An antibody facing this site on a metallopeptidase family protein from Bacillaceae has a mixed chemical problem. It must fit a largely helical surface where glycine and alanine alternate with bulky nonpolar groups, while accommodating acidic and polar side chains that are costly to take out of water.

The target sequence is: MADYPRTGLRIRCEQGVHPEVKRACLEFAKWLRKEFEFPIRVVVYLKKDYQIKNKFTNELVSATFCAPFDKREEPYIRIATGDYRELLEENGQDDALAAILGSIAHEMGHYYQWIDDLDLDRAKRF

The starting Fv is: VH: QVQLVQSGAEVKKPGASVKVSCKAFGYYFALYFIHWVRQAPGQGLEWVGWILPIIGLTNYAQKFQGRVTMTRDTSISTAYMELSRLRSDDTAVYYCARAIMSGNGFGVLDYWGQGTMVTVSS VL: DIQMTQSPSSVSASVGDRVTIACRASQSIRKYLNWYQQRPGKAPQLLIYAASKLQSGVPSRFSGSGSGTDFTLTINSLQPEDFATYYCQQGKSLRLTFGGGTKLEIK

Every structure and effect described here is computed by a predictive model, and none is measured. H: and L: mark the antibody's heavy and light chains, target residues have no prefix, and numbering is sequential along each chain. Each variant is compared with the working design, the best so far.

The first substitution is H:Tyr32 to Lys in CDR-H1, where the tyrosine rests against His106. Predicted affinity is lower, and the tyrosine stays. The model cannot place this variant reliably, so no contacts are available to explain the loss.

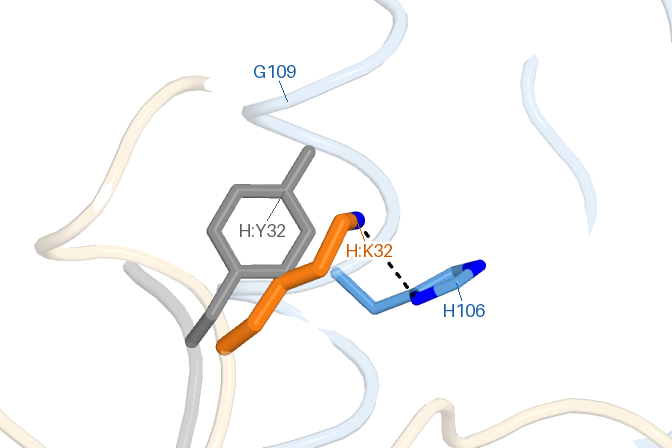
H:Tyr32 to Lys is shown with the old side chain in gray, the new one in orange, and target residues His106 and Gly109 in blue. Throughout, dashed lines are the polar contacts of just the one model drawn; some don't hold up in repeat predictions, and the text doesn't count them.

H:Gly105 to Arg changes a CDR-H3 residue that has no consistent contact with the target. Predicted affinity is far higher, and this becomes the working design. The arginine forms a salt bridge with Asp83, hydrogen-bonds to Ser103 and the Ala80 backbone, and lies against Ser62, Leu87 and Ala99. Its reach and charged tip probably account for the gain, perhaps aided by new contacts from neighboring H:Met101 and H:Gly103.

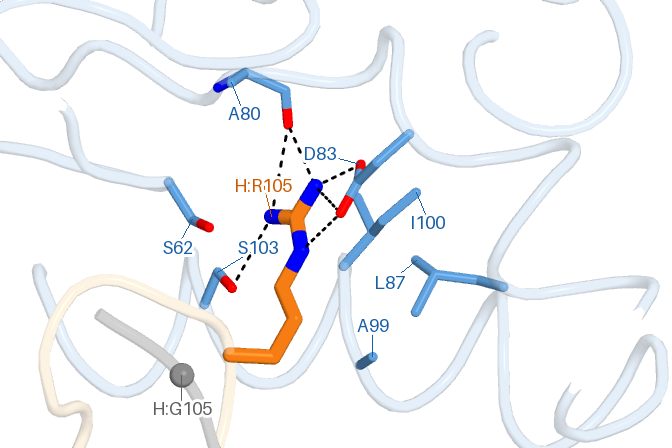
H:Gly105 to Arg appears near Ala80, Asp83 and Ser103, with the old binder superimposed on the new pose.

In the same loop, H:Met101 to Trp replaces a residue that touches Ser62, Ala63, Ser103 and His106, and whose backbone hydrogen-bonds to His106. The predicted effect is negative, so methionine remains. Tryptophan meets only Gly102 and Ser103, and the backbone bond from H:Gly103 to Gln51 disappears. The large, rigid indole may displace the loop.

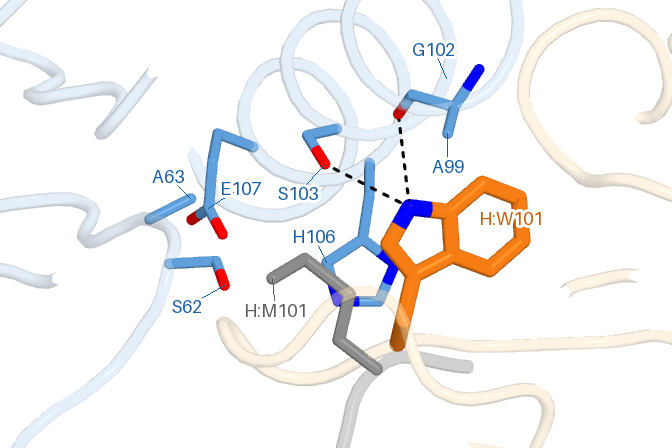
H:Met101 to Trp is drawn with Ser62, Gly102, Ser103 and His106.

H:Phe33 to Pro removes a CDR-H1 ring that covers Ala98 and Gly102. By the model, this variant is less likely to bind, and it is set aside. Proline makes no lasting contact, and H:Trp50 loses Asp95 and Ala98. A broad side chain seems useful where the target's residues are so small.

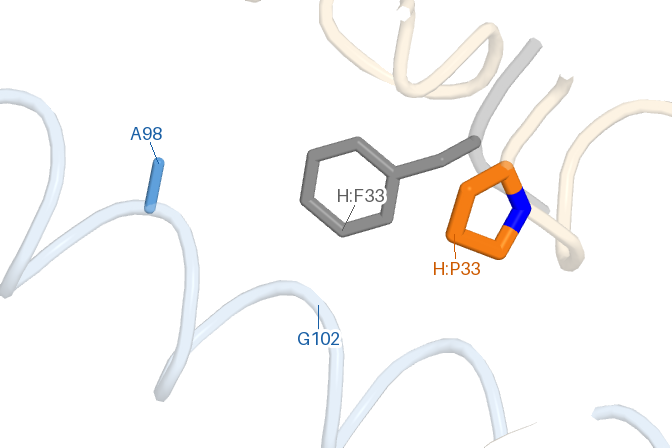
H:Phe33 to Pro is seen beside Ala98 and Gly102.

Next, H:Arg105 to His alters the residue bonded to Asp83, Ser103 and Ala80. Predicted affinity is much lower, and arginine is retained. Histidine only grazes Leu87 and Glu90, although H:Asn104 takes up Ser62 and Ser103. Being shorter and mostly neutral, histidine probably cannot reproduce the salt bridge.

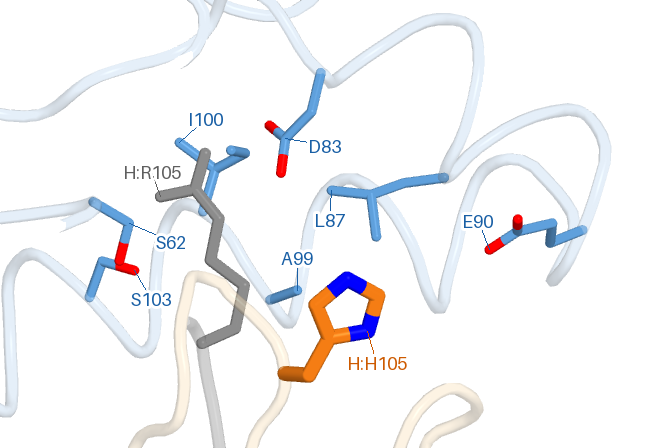
H:Arg105 to His is shown with Asp83, Leu87, Glu90 and Ser103.

H:Met101 to Tyr again replaces the methionine lying against Ser62, Ala63, Ser103 and His106. Predicted affinity is about the same, and the working design is unchanged. Tyrosine contacts Gly102 and His106 but, like tryptophan, loses the backbone bond to His106. It may be better tolerated because it stays against that histidine and spares the H:Gly103 bond.

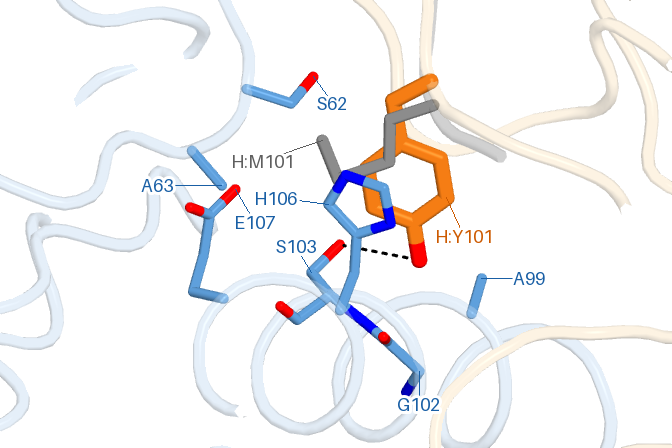
H:Met101 to Tyr appears with Ser62, Ala63, Gly102 and His106.

In CDR-H1, H:Tyr28 to Met replaces a side chain that leans on Tyr112 and hydrogen-bonds to Asp116. The substitution is expected to hurt and is dropped. Methionine touches Phe36 and Tyr112 but cannot donate a hydrogen bond to the aspartate, a likely source of the loss.

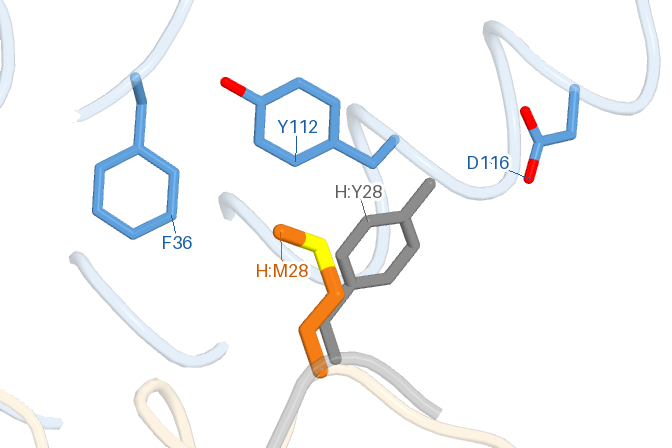
H:Tyr28 to Met is drawn beside Phe36, Tyr112 and Asp116.

H:Phe106 to Val changes the CDR-H3 ring spanning Ala99, Gly102, Ser103 and His106. The model gives a lower affinity, so phenylalanine stays. Valine has no stable contact, and H:Met101 and H:Trp50 lose some packing, though H:Ile100 now meets His106. Valine appears too short to reach the helix.

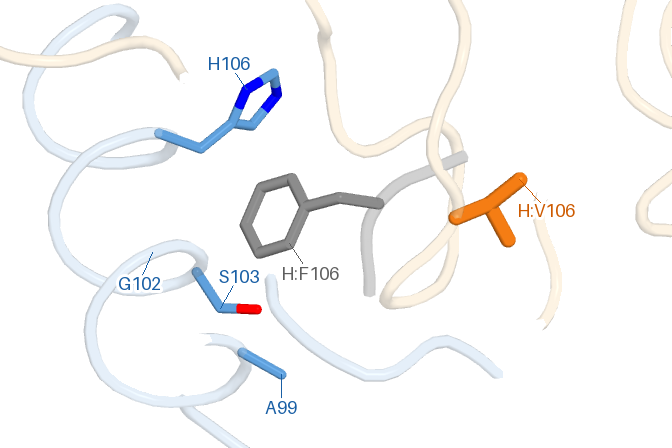
H:Phe106 to Val is shown with Ala99, Gly102, Ser103 and His106.

H:Tyr28 to Phe removes just the hydroxyl from the residue engaging Tyr112 and Asp116. The predicted effect is negative, and tyrosine is kept. The ring sits against Gly109, Tyr112 and Gln113, but the Asp116 bond is gone and H:Leu31 loses Tyr112. Together with the methionine variant, this suggests that packing alone cannot replace the hydrogen bond.

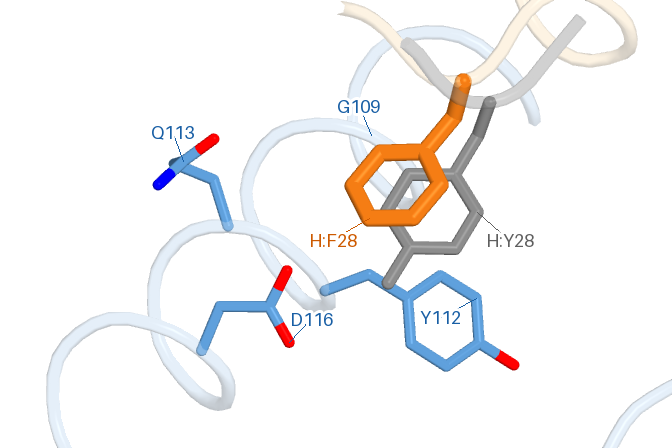
H:Tyr28 to Phe is seen with Gly109, Tyr112, Gln113 and Asp116.

H:Ser102 to Tyr alters a CDR-H3 position without a regular target partner. This variant is more likely to bind, by the model, and becomes the working design. Tyrosine hydrogen-bonds to Glu59 on a target strand, presumably because it carries its hydroxyl farther out. That apparently outweighs some packing lost by H:Asn59 and H:Met101.

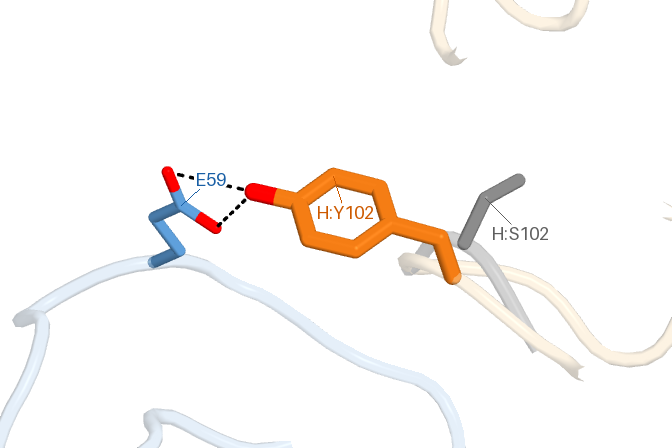
H:Ser102 to Tyr is drawn next to Glu59.

H:Arg105 to Glu reverses the charge of the side chain paired with Asp83 and bonded to Ala80 and Ser103. The predicted effect is strongly negative, and arginine stays. Glutamate holds no consistent contact, and the H:Met101 backbone bond to His106 is lost. Repulsion from Asp83 is plausible, and both this and the histidine result point to a preference for a long cation.

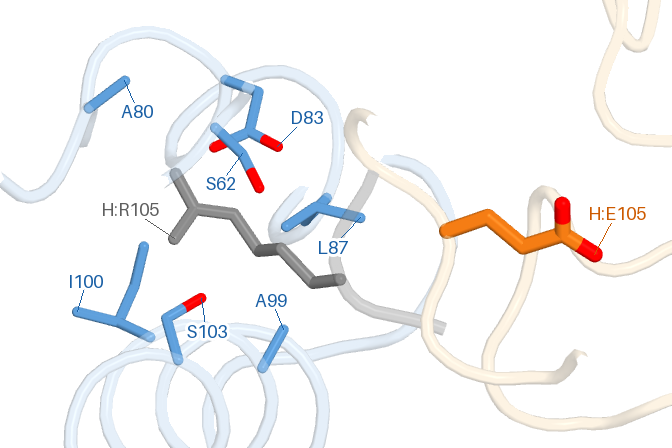
H:Arg105 to Glu appears with Ser62, Ala80, Asp83 and Ser103.

In CDR-H2, H:Leu57 to His replaces a nonpolar contact with Ala98. Predicted affinity is higher, and the substitution is carried forward. Histidine keeps Ala98, adds packing against Asp94 and hydrogen-bonds to Asp95. A polar ring seems to suit this acidic stretch, despite losses elsewhere that include the salt bridge from L:Lys92 to Glu90.

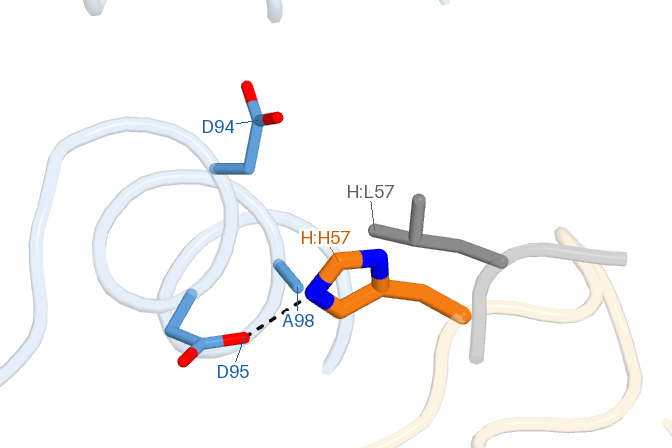
H:Leu57 to His is shown beside Asp94, Asp95 and Ala98.

H:Ile100 to Ser changes a CDR-H3 residue that only brushes His106. It is expected to hurt, so isoleucine remains. Serine's contact is equally faint, but H:Met101 and H:Tyr102 lose their hydrogen bonds to His106 and Glu59, even as L:Lys92 gains salt bridges. Isoleucine may act indirectly by supporting the loop's shape.

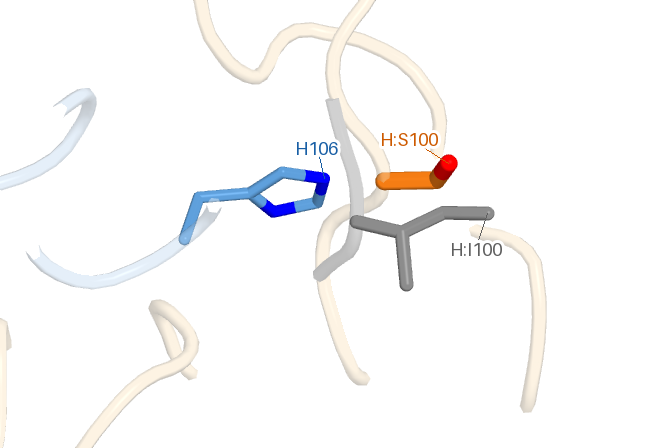
H:Ile100 to Ser is seen near His106.

In CDR-L2, L:Lys53 to Arg exchanges a salt-bridge partner of Glu59. Predicted affinity is essentially unchanged, and lysine is kept. Arginine makes the same bridge, suggesting that either cation serves.

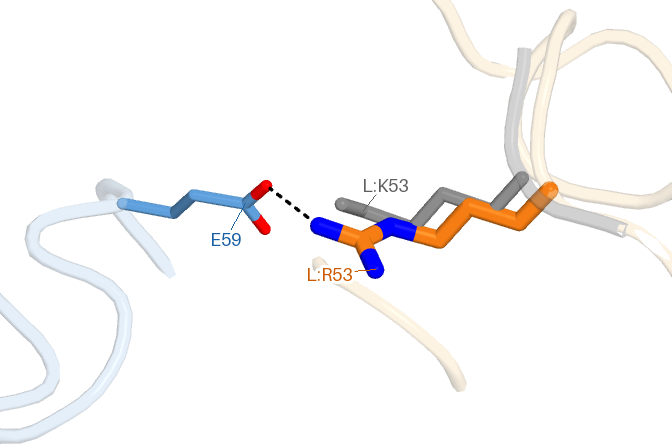
L:Lys53 to Arg is drawn with Glu59.

H:Leu52 to Arg replaces the CDR-H2 side chain sitting over Gly102. The model makes this variant far less likely to bind, and it is discarded. Arginine contacts Leu101 instead, and H:Ile55 parts from Phe28. The likely cost is a long, charged group in a nonpolar patch with no acidic partner.

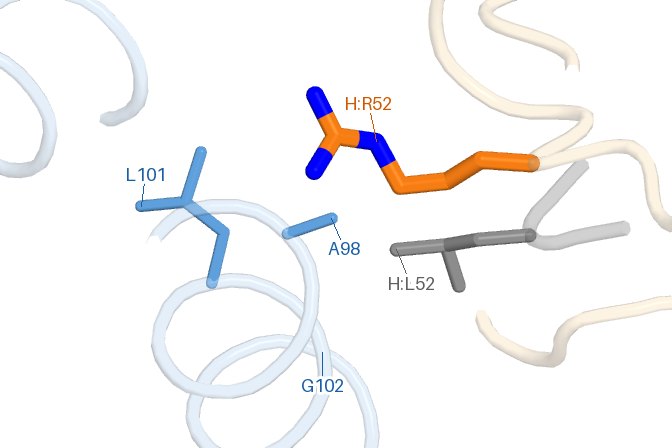
H:Leu52 to Arg appears beside Ala98, Leu101 and Gly102.

H:Asn59 to Ser shortens a CDR-H2 residue hydrogen-bonded to Asp95. The predicted effect is about neutral, and asparagine stays. Serine preserves the bond, which probably explains the tolerance.

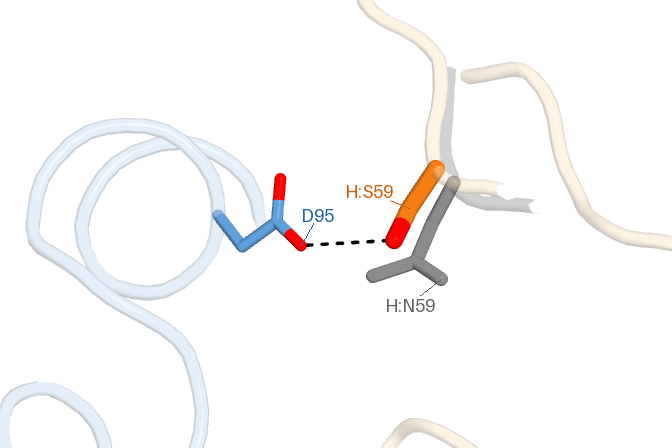
H:Asn59 to Ser is shown with Asp95.

The best design of the series combines H:Gly105 to Arg, H:Ser102 to Tyr and H:Leu57 to His. Its predicted affinity is far higher than that of the start, and its interface is modelled with confidence.

Its sequence is: VH: QVQLVQSGAEVKKPGASVKVSCKAFGYYFALYFIHWVRQAPGQGLEWVGWILPIIGHTNYAQKFQGRVTMTRDTSISTAYMELSRLRSDDTAVYYCARAIMYGNRFGVLDYWGQGTMVTVSS VL: DIQMTQSPSSVSASVGDRVTIACRASQSIRKYLNWYQQRPGKAPQLLIYAASKLQSGVPSRFSGSGSGTDFTLTINSLQPEDFATYYCQQGKSLRLTFGGGTKLEIK

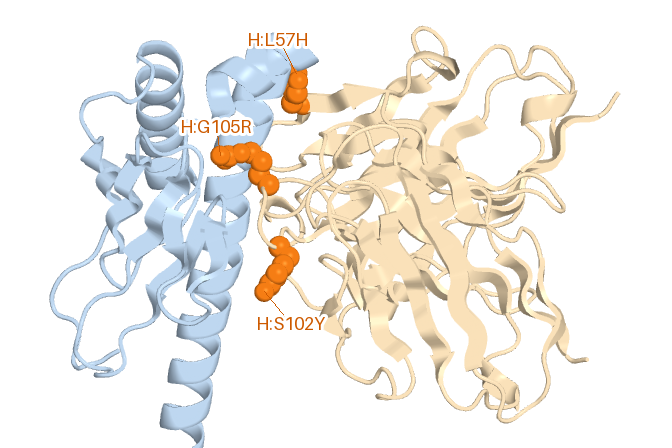
The whole final complex is shown with the target in pale blue, the binder in pale orange, and the side chains that differ from the start as orange spheres.

Against this target, the predictions most strongly favor arginine at H:105, reaching Asp83, Ser103 and the Ala80 backbone, and nonpolar leucine at H:52 over Gly102. They also favor hydrogen-bonding rings facing the target's acids: H:Tyr28 for Asp116, H:Tyr102 for Glu59 and H:His57 for Asp95. Phenylalanine is preferred at H:33 and H:106 for helix packing, along with tyrosine at H:32 and isoleucine at H:100. There is latitude for methionine or tyrosine at H:101, asparagine or serine at H:59, and lysine or arginine at L:53. The model argues against a short or acidic residue at H:105, arginine at H:52, tryptophan at H:101 and loss of the hydroxyl at H:28.